# Pairing a minibinder with the strands of an ester cyclase

An exposed β-strand poses a double chemical problem: its backbone needs hydrogen-bond partners, while the surrounding side chains, some oily and some polar, need neighbors of matching shape and character. Here a 69-residue minibinder faces such a site on an ester cyclase from Alphaproteobacteria.

Target sequence: MQRAMRRAFRSGSGIGGNLRTGCARLLVFFFQCDKSMFAWRPQSREPVNQKEQIMPVGNETNLRGDDPTLSQRARELIRIGEIGIARENAAEMSKFFHPDFRFYGPDGGALTREELWDFFAACRAAFDDFAVTRQQIFEDRQYLGARTTFSGIFARPFTASPVGTIQPSGKPMFFNINNVFGYAPDGTLIEEWAQYDSRLFLERLGVRLIPASA

Starting binder sequence: SNLRVRVMVYYNASGKLKVIIHVVDDDGDEKVFLVVTEPDPDGNTEVTVNFKDKDGDPVEIIVVVAPLP

Predicted structure:
């Protein structure tokens, strides 16, 4: 699906005679709701600036929690990201998460359910427009694998960092996570393994890592 | 200079369109743009960002998002 060809030049806004000289342009077209829509603007293109090449390396959109082609488990995983993680909803979180839930992150430690929920609360407190979206979900028996994006504007102090409180940059950021979710026989989420780039996470929050010998 | 561009398009819980544009230059320096806007129910929604590259040259990136069915 993401192999869909992206070739687009925007016709300059030369209606009325004003063209943007020297600009490189990228028109990107997206799939939505499991429907594909391609739109091309190939004609009447401005010349590409030879000093500048814009190379698209990926397109993504979120899976939808109301997509009837997804399993119920996949739809609820999407929904809990929207209504329980990105927004506070203790009742929905308690239905979704087993009380003995454990989270296993890249740093080797395990978090209880409540410790993970505190991390989510710290994200809501720090980021404007905080969102949790799923780009891909795989299913195998009692497991879901997912690619997940956290995104927002870093507007207030972030208190749940491994290096202490980080002061806001005021800048947009995003953060990609690979997850494996394990479900108990009663259908609640009982375990999660997450992998993400901890260096990149800290750098996007404005933390620089330097060699210890420095 | 070369720019690598990744675009992520999401709908937030209120139905607004969120567009994240991630730009990486040849030195590995990144820029991130995040635009939240109302989708156009009757046509494509267009999001445009403008910036200058490391050489001071203007760059314009246009993202076109088809309406939800």
């Amino acid at each position: 699906m993401q192999r869909a060809m992206r070739r687009a030049f925007r016709s300059g806004s030369g209606i009325g005679g004003n063209l943007r000289t020297g600009c490189a342009r990228l028109l990107v077209f997206f799939f939505q709701c499991d429907k594909s829509m391609f739109a091309w603007r190939p004609q009447s293109r401005e010349p590409v600036n030879q000093k500048e090449q814009i190379m698209p390396v990926g397109n993504e959109t979120n899976l939808r929690g109301d997509d009837p082609t997804l399993s119920q488990r996949a739809r609820e995983l999407i929904r809990i990201g929207e209504i329980g993680i990105a927004r506070e909803n203790a009742a929905e979180m308690s239905k979704f998460f087993h009380p003995d839930f454990r989270f296993y992150g890249p740093d080797g430690g395990a978090l209880t359910r409540e410790e993970l929920w505190d991390f989510f609360a710290a994200c809501r407190a720090a980021f404007d427009d905080f969102a949790v979206t799923r780009q891909q979900i795989f299913e195998d028996r009692q497991y879901l694998g997912a690619r997940t994006t956290f995104s927002g504007i870093f507007a207030r102090p972030f208190t749940a960092s491994p290096v202490g409180t980080i002061q806001p940059s005021g800048k947009p950021m995003f953060f990609n996570i690979n997850n494996v979710f394990g479900y108990a026989p009663d259908g609640t989420l009982i375990e999660e393994w997450a992998q993400y780039d901890s260096r990149l996470f800290l750098e996007r929050l404005g933390v620089r890592l330097i060699p210890a010998s420095a | 200079s070369n720019l690598r561009v990744r675009v992520m398009v999401y709908y937030n819980a209120s139905g607004k369109l969120k567009v994240i544009i991630h730009v990486v230059d040849d030195d590995g320096d990144e820029k991130v743009f995040l635009v939240v806007t109302e989708p156009d129910p009757d046509g494509n929604t267009e999001v445009t960002v403008n910036f200058k590259d490391k050489d001071g040259d203007p760059v314009e990136i246009i993202v076109v998002v088809a309406p939800l069915p």

All structures are computed, and every binding outcome is a prediction from a modelled interface, not a measurement. Each candidate edits the baseline, the best binder so far, and is compared with it.

## 1. L3A/I62G

Binder L3 rests against target E52 and I54 and pairs with the Q53 and M55 backbone, while binder I62 grazes target L26, L27 and V28. What happens when both shrink?

Result: Predicted affinity is about the same, and the baseline stays. The candidate has no reliable pose, so contacts cannot explain this tolerance.

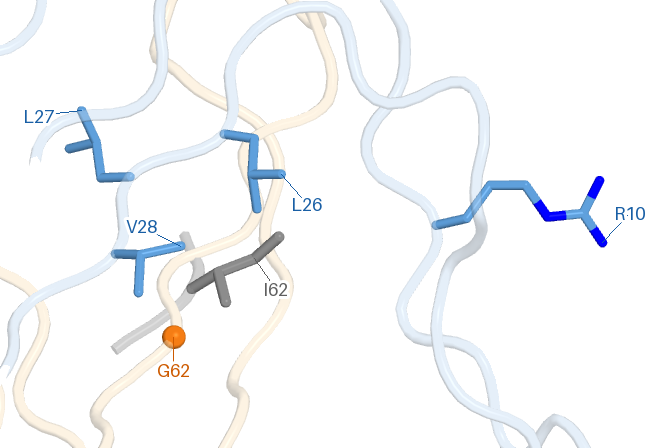
I62G near target R10, L26, L27 and V28, with the old side chain gray, the new one orange and target residues blue. Here and below, any dashes link polar atoms that lie close in one sampled model; a bond that most other predictions lack is treated as absent in the text.

## 2. V5W

Binder V5, in strand 1, touches target I54 and makes backbone hydrogen bonds with M55 and V57. How does tryptophan fare here?

Result: The candidate is predicted to bind worse. Its placement is uncertain, but the bulky indole may crowd the paired strands.

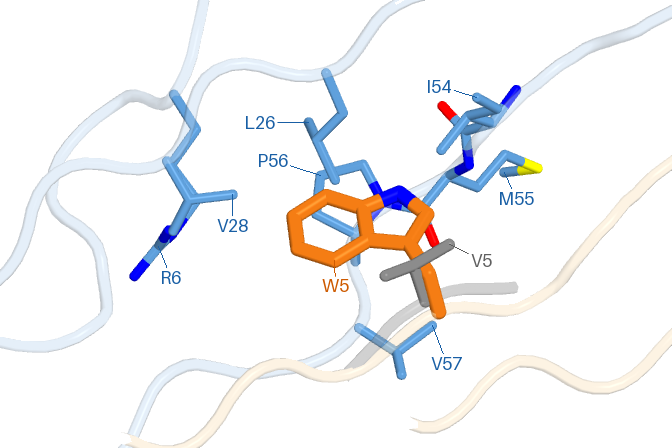
V5W laid onto the baseline pose, near target I54, M55, P56 and V57.

## 3. R6Y

Binder R6 lies against target G58, forms a salt bridge with E60 and hydrogen-bonds to N176. What does tyrosine do in its place?

Result: The edit is expected to reduce affinity. No dependable pose emerges, though losing the charge that complements target E60 is a plausible cause.

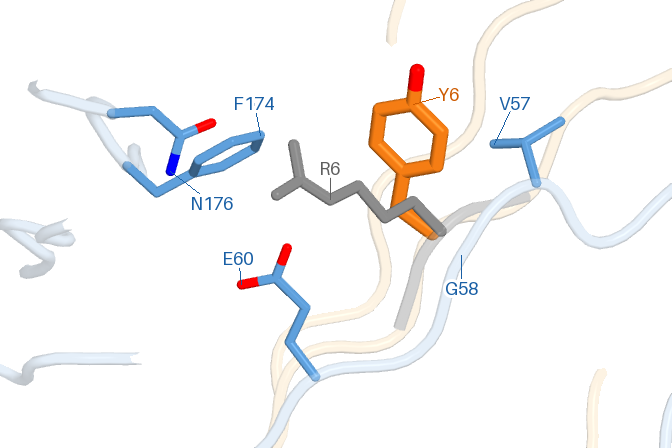
R6Y laid onto the baseline pose, near target G58, E60, F174 and N176.

## 4. N2D

Binder N2, in the opening loop, only brushes target Q53. Does a negative charge matter here?

Result: Worse binding is predicted, with no settled pose. The old contact explains little, although aspartate might repel nearby target E52.

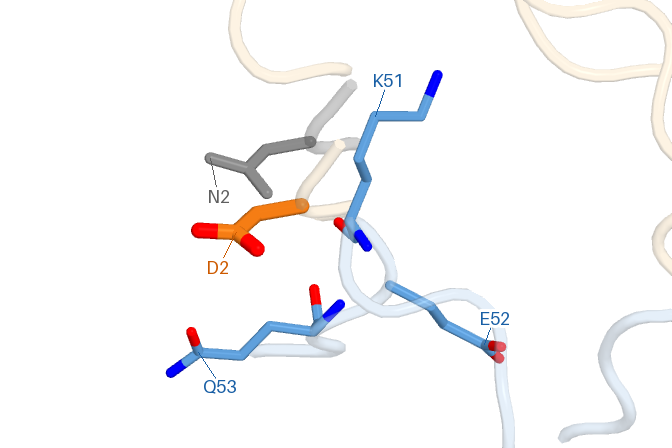
N2D beside target K51, E52 and Q53.

## 5. Y10T

Binder Y10 nestles among target T61, N62, T133, Q135 and T149, hydrogen-bonding to Q135 and T149. What follows from a smaller hydroxyl-bearing residue?

Result: Threonine is expected to reduce affinity. Its contacts are unresolved, but it probably cannot span the surface that the ring covers.

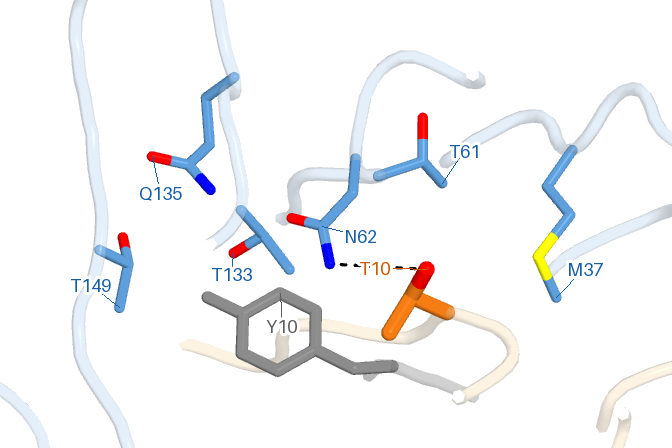
Y10T among target T61, N62, T133, Q135 and T149.

## 6. E60I/P67T

Binder E60, in strand 5, forms a salt bridge with target R20, while binder loop residue P67 has no steady partner. What if both change?

Result: The pair is predicted to bind worse and cannot be placed reliably. Losing the charge pair or proline's rigidity could each contribute.

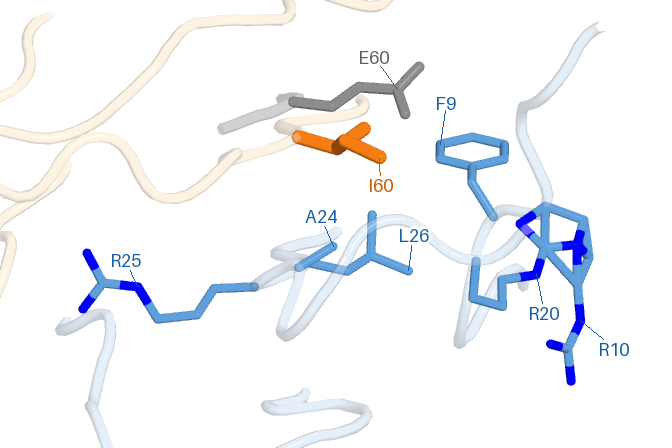
Binder edit E60I near target R20, A24, R25 and L26.

## 7. Y10A/K18S

Binder Y10 covers the patch around target T133 and T149, and binder K18, in strand 2, hydrogen-bonds to target S151 and the D129 backbone. How do short side chains compare?

Result: Together they are expected to reduce affinity. The pose is uncertain, and although both probably lose reach, their effects cannot be separated.

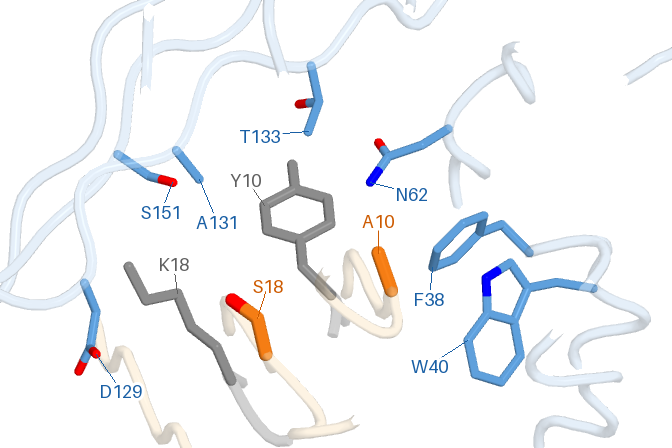
Y10A/K18S near target N62, D129, A131, T133 and S151.

## 8. I20T

Binder I20, in strand 2, leans on target F174. How does threonine, also β-branched, serve here?

Result: This candidate is predicted to bind worse. Its contacts are unclear, but a smaller, more polar residue likely covers the phenyl ring less well.

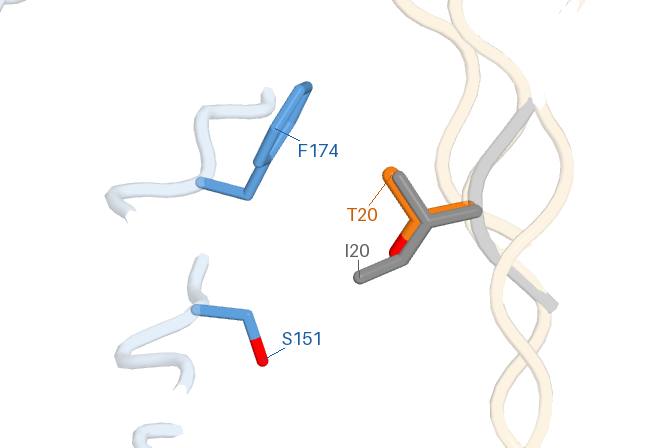
I20T laid onto the baseline pose, beside target S151 and F174.

## 9. H22I

Binder H22 also meets target F174. What comes of exchanging its ring for an aliphatic branch?

Result: Reduced affinity is expected, and no trustworthy pose is found. Flat imidazole may fit against the target's ring better than isoleucine does.

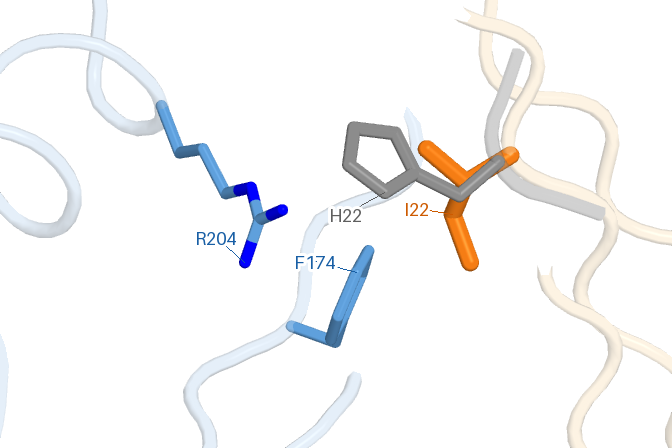
H22I beside target F174 and R204.

## 10. E30I/P58E

Binder E30, in strand 3, forms a salt bridge with target R204, and binder P58 touches target C23. What if one site loses a carboxylate and the other gains one?

Result: The combination is predicted to bind worse, with its placement unresolved. The missing salt bridge may matter, but so may replacing proline in strand 5.

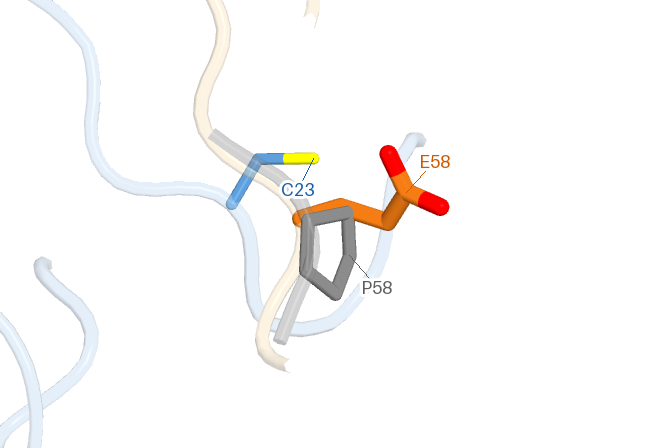
P58E laid onto the baseline pose, beside target C23.

## 11. H22E/V64I

Binder H22 contacts target F174, while binder V64 skims target V28, F29 and F30. How do an acid and a larger branch fare together?

Result: These edits are expected to reduce affinity. A charge beside target F174 could be costly, but there is no reliable pose, and neither edit is isolated.

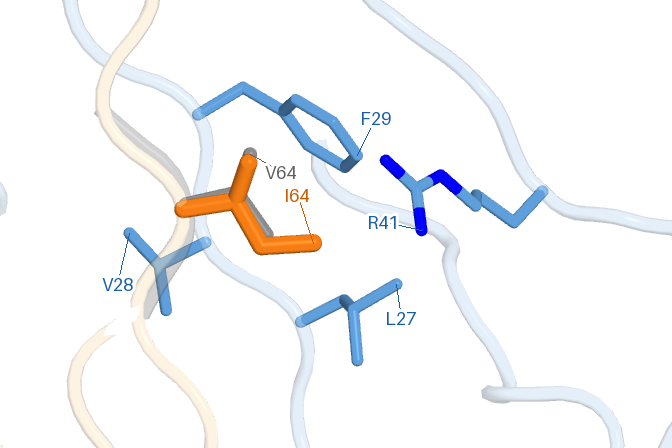
V64I laid onto the baseline pose, near target L27, V28, F29 and R41.

## 12. K18Q

Binder K18 donates hydrogen bonds to target S151 and the D129 backbone. What changes with a neutral amide?

Result: The candidate is predicted to bind far better, and K18Q enters the baseline. Q18 keeps the same partners. Elsewhere, binder R6, V7 and Y10 gain hydrogen bonds to target G58, N59 and E60, respectively, while binder S1 and V7 lose those to target E52 and G58.

The local contacts do not explain so large a gain. Glutamine may satisfy the same groups without the cost of stripping water from a charge.

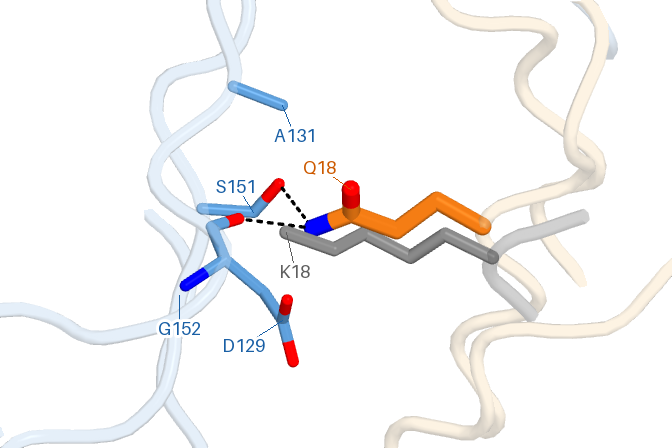
K18Q near target D129, A131, S151 and G152.

## 13. A66T

In this baseline, binder loop residue A66 touches target F30 and pairs with the F31 and C33 backbone. Does threonine make a difference?

Result: Expected affinity is essentially unchanged, so alanine stays. T66 keeps the backbone bonds but loses the F30 contact, suggesting that the main chain matters most here.

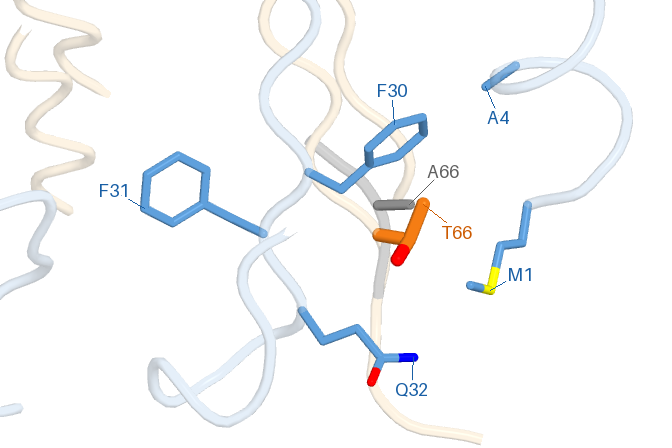
A66T near target F30, F31 and Q32.

## 14. Y10S

Binder Y10 still covers its patch, now hydrogen-bonding to target E60 and T149. How does serine compare?

Result: Binding is predicted to be worse. S10 rests only against target N62. Binder V9 gains a backbone bond with that residue, but binder R6 and Q18 lose theirs to the backbone of target G58 and D129. As with threonine, a hydroxyl seems no substitute for the ring.

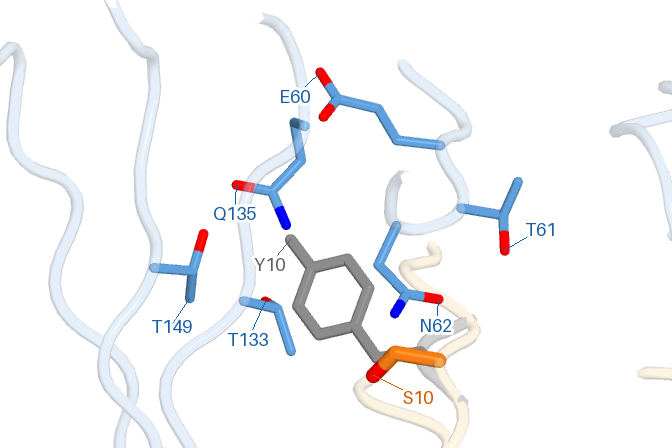
Y10S among target E60, T61, N62, T133, Q135 and T149.

## 15. V32I

Binder V32, in strand 3, sits against target P172 and F174. What does an extra carbon do?

Result: It is expected to enhance affinity, and V32I is carried forward. I32 keeps those contacts and also reaches target M173 and R204, while binder Y10 settles against target E60. The longer branch probably fills spare room along this largely nonpolar surface.

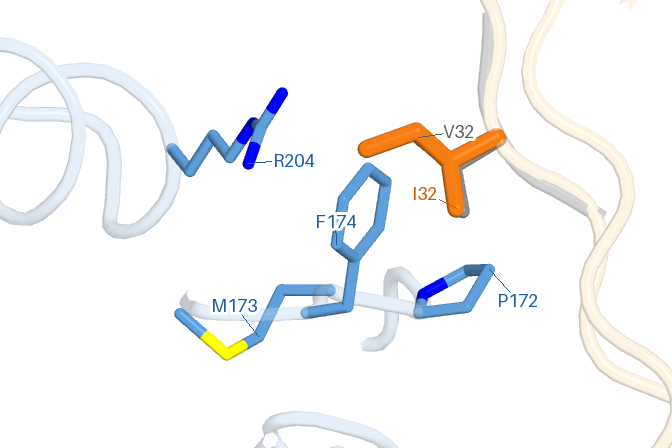
V32I beside target P172, M173, F174 and R204.

## 16. Y10F/N12L

Binder Y10 occupies its patch with hydrogen bonds to target E60 and T149, while binder N12 just reaches target A131. What if both become nonpolar?

Result: The pair is predicted to bind better, and both edits join the baseline. F10 retains the ring's contacts except with target E60 and gives up the hydrogen bonds. L12 lightly touches target A131 and T133. Binder S1 and N2 gain backbone bonds to target K51, while binder V5 leaves target I54 and binder R6 loses its bond to target G58 and salt bridge with E60.

The hydroxyl appears dispensable here. Burying fewer polar groups may help, but neither edit can be credited alone.

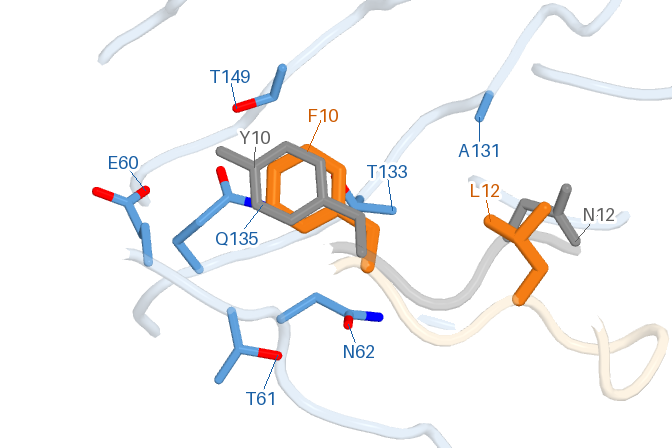
Y10F/N12L among target E60, T61, N62, A131, T133, Q135 and T149.

## 17. V64I

Binder V64 now lies against target F30 and pairs with the F29 and F31 backbone. What does isoleucine do on its own?

Result: The candidate is predicted to bind about as well, and valine remains. I64 keeps these interactions and adds contact with target A8 and V28, so extra contact need not raise predicted affinity. This hints that H22E drives the loss in candidate 11, although the baselines differ.

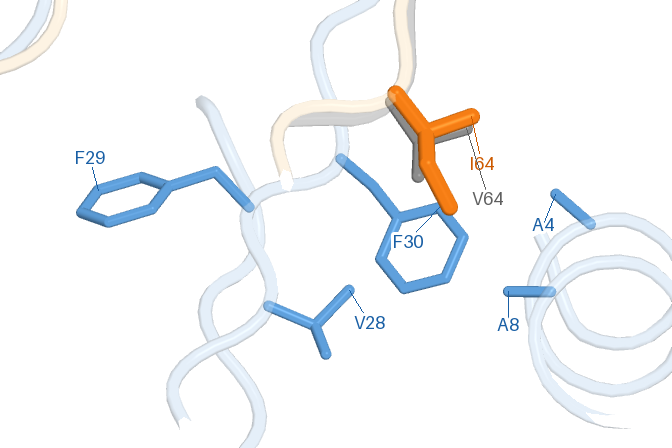
V64I near target A8, V28, F29 and F30.

## What does this target want from a binder?

The best design overall carries Y10F/N12L/K18Q/V32I and is predicted to bind far better than the start.

Final binder sequence: SNLRVRVMVFYLASGKLQVIIHVVDDDGDEKIFLVVTEPDPDGNTEVTVNFKDKDGDPVEIIVVVAPLP

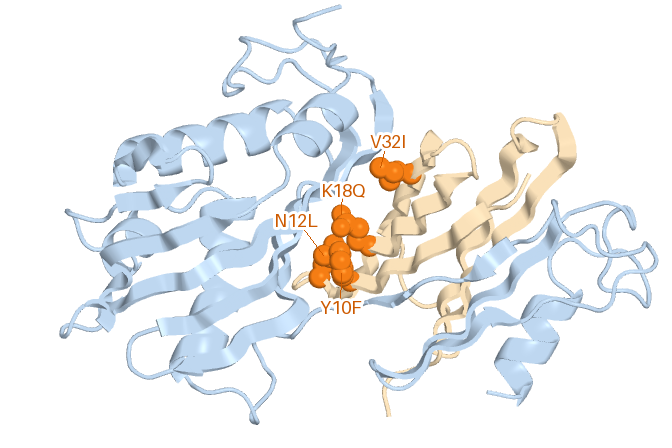
The final complex, with the target pale blue, the binder pale orange and side chains that differ from the start as orange spheres.

The predictions favor an interface built on backbone pairing: binder strand 1 runs along target Q53 to N62, and strand 5 along target R25 to F31. On that frame, they favor an aromatic ring at binder position 10 and a neutral hydrogen-bonding amide at 18. Around target F174, they favor isoleucine at binder positions 20 and 32 and histidine at 22. Support for binder L12, and for binder E30 opposite target R204, comes only from paired edits and modelled contacts.

They disfavor small residues at binder position 10, tryptophan at 5, tyrosine in place of R6, aspartate at 2, threonine at 20 and isoleucine at 22. Modest extra bulk at 64 or 66 brings no expected gain, so nonpolar surface seems to pay only where it fits the target's shape.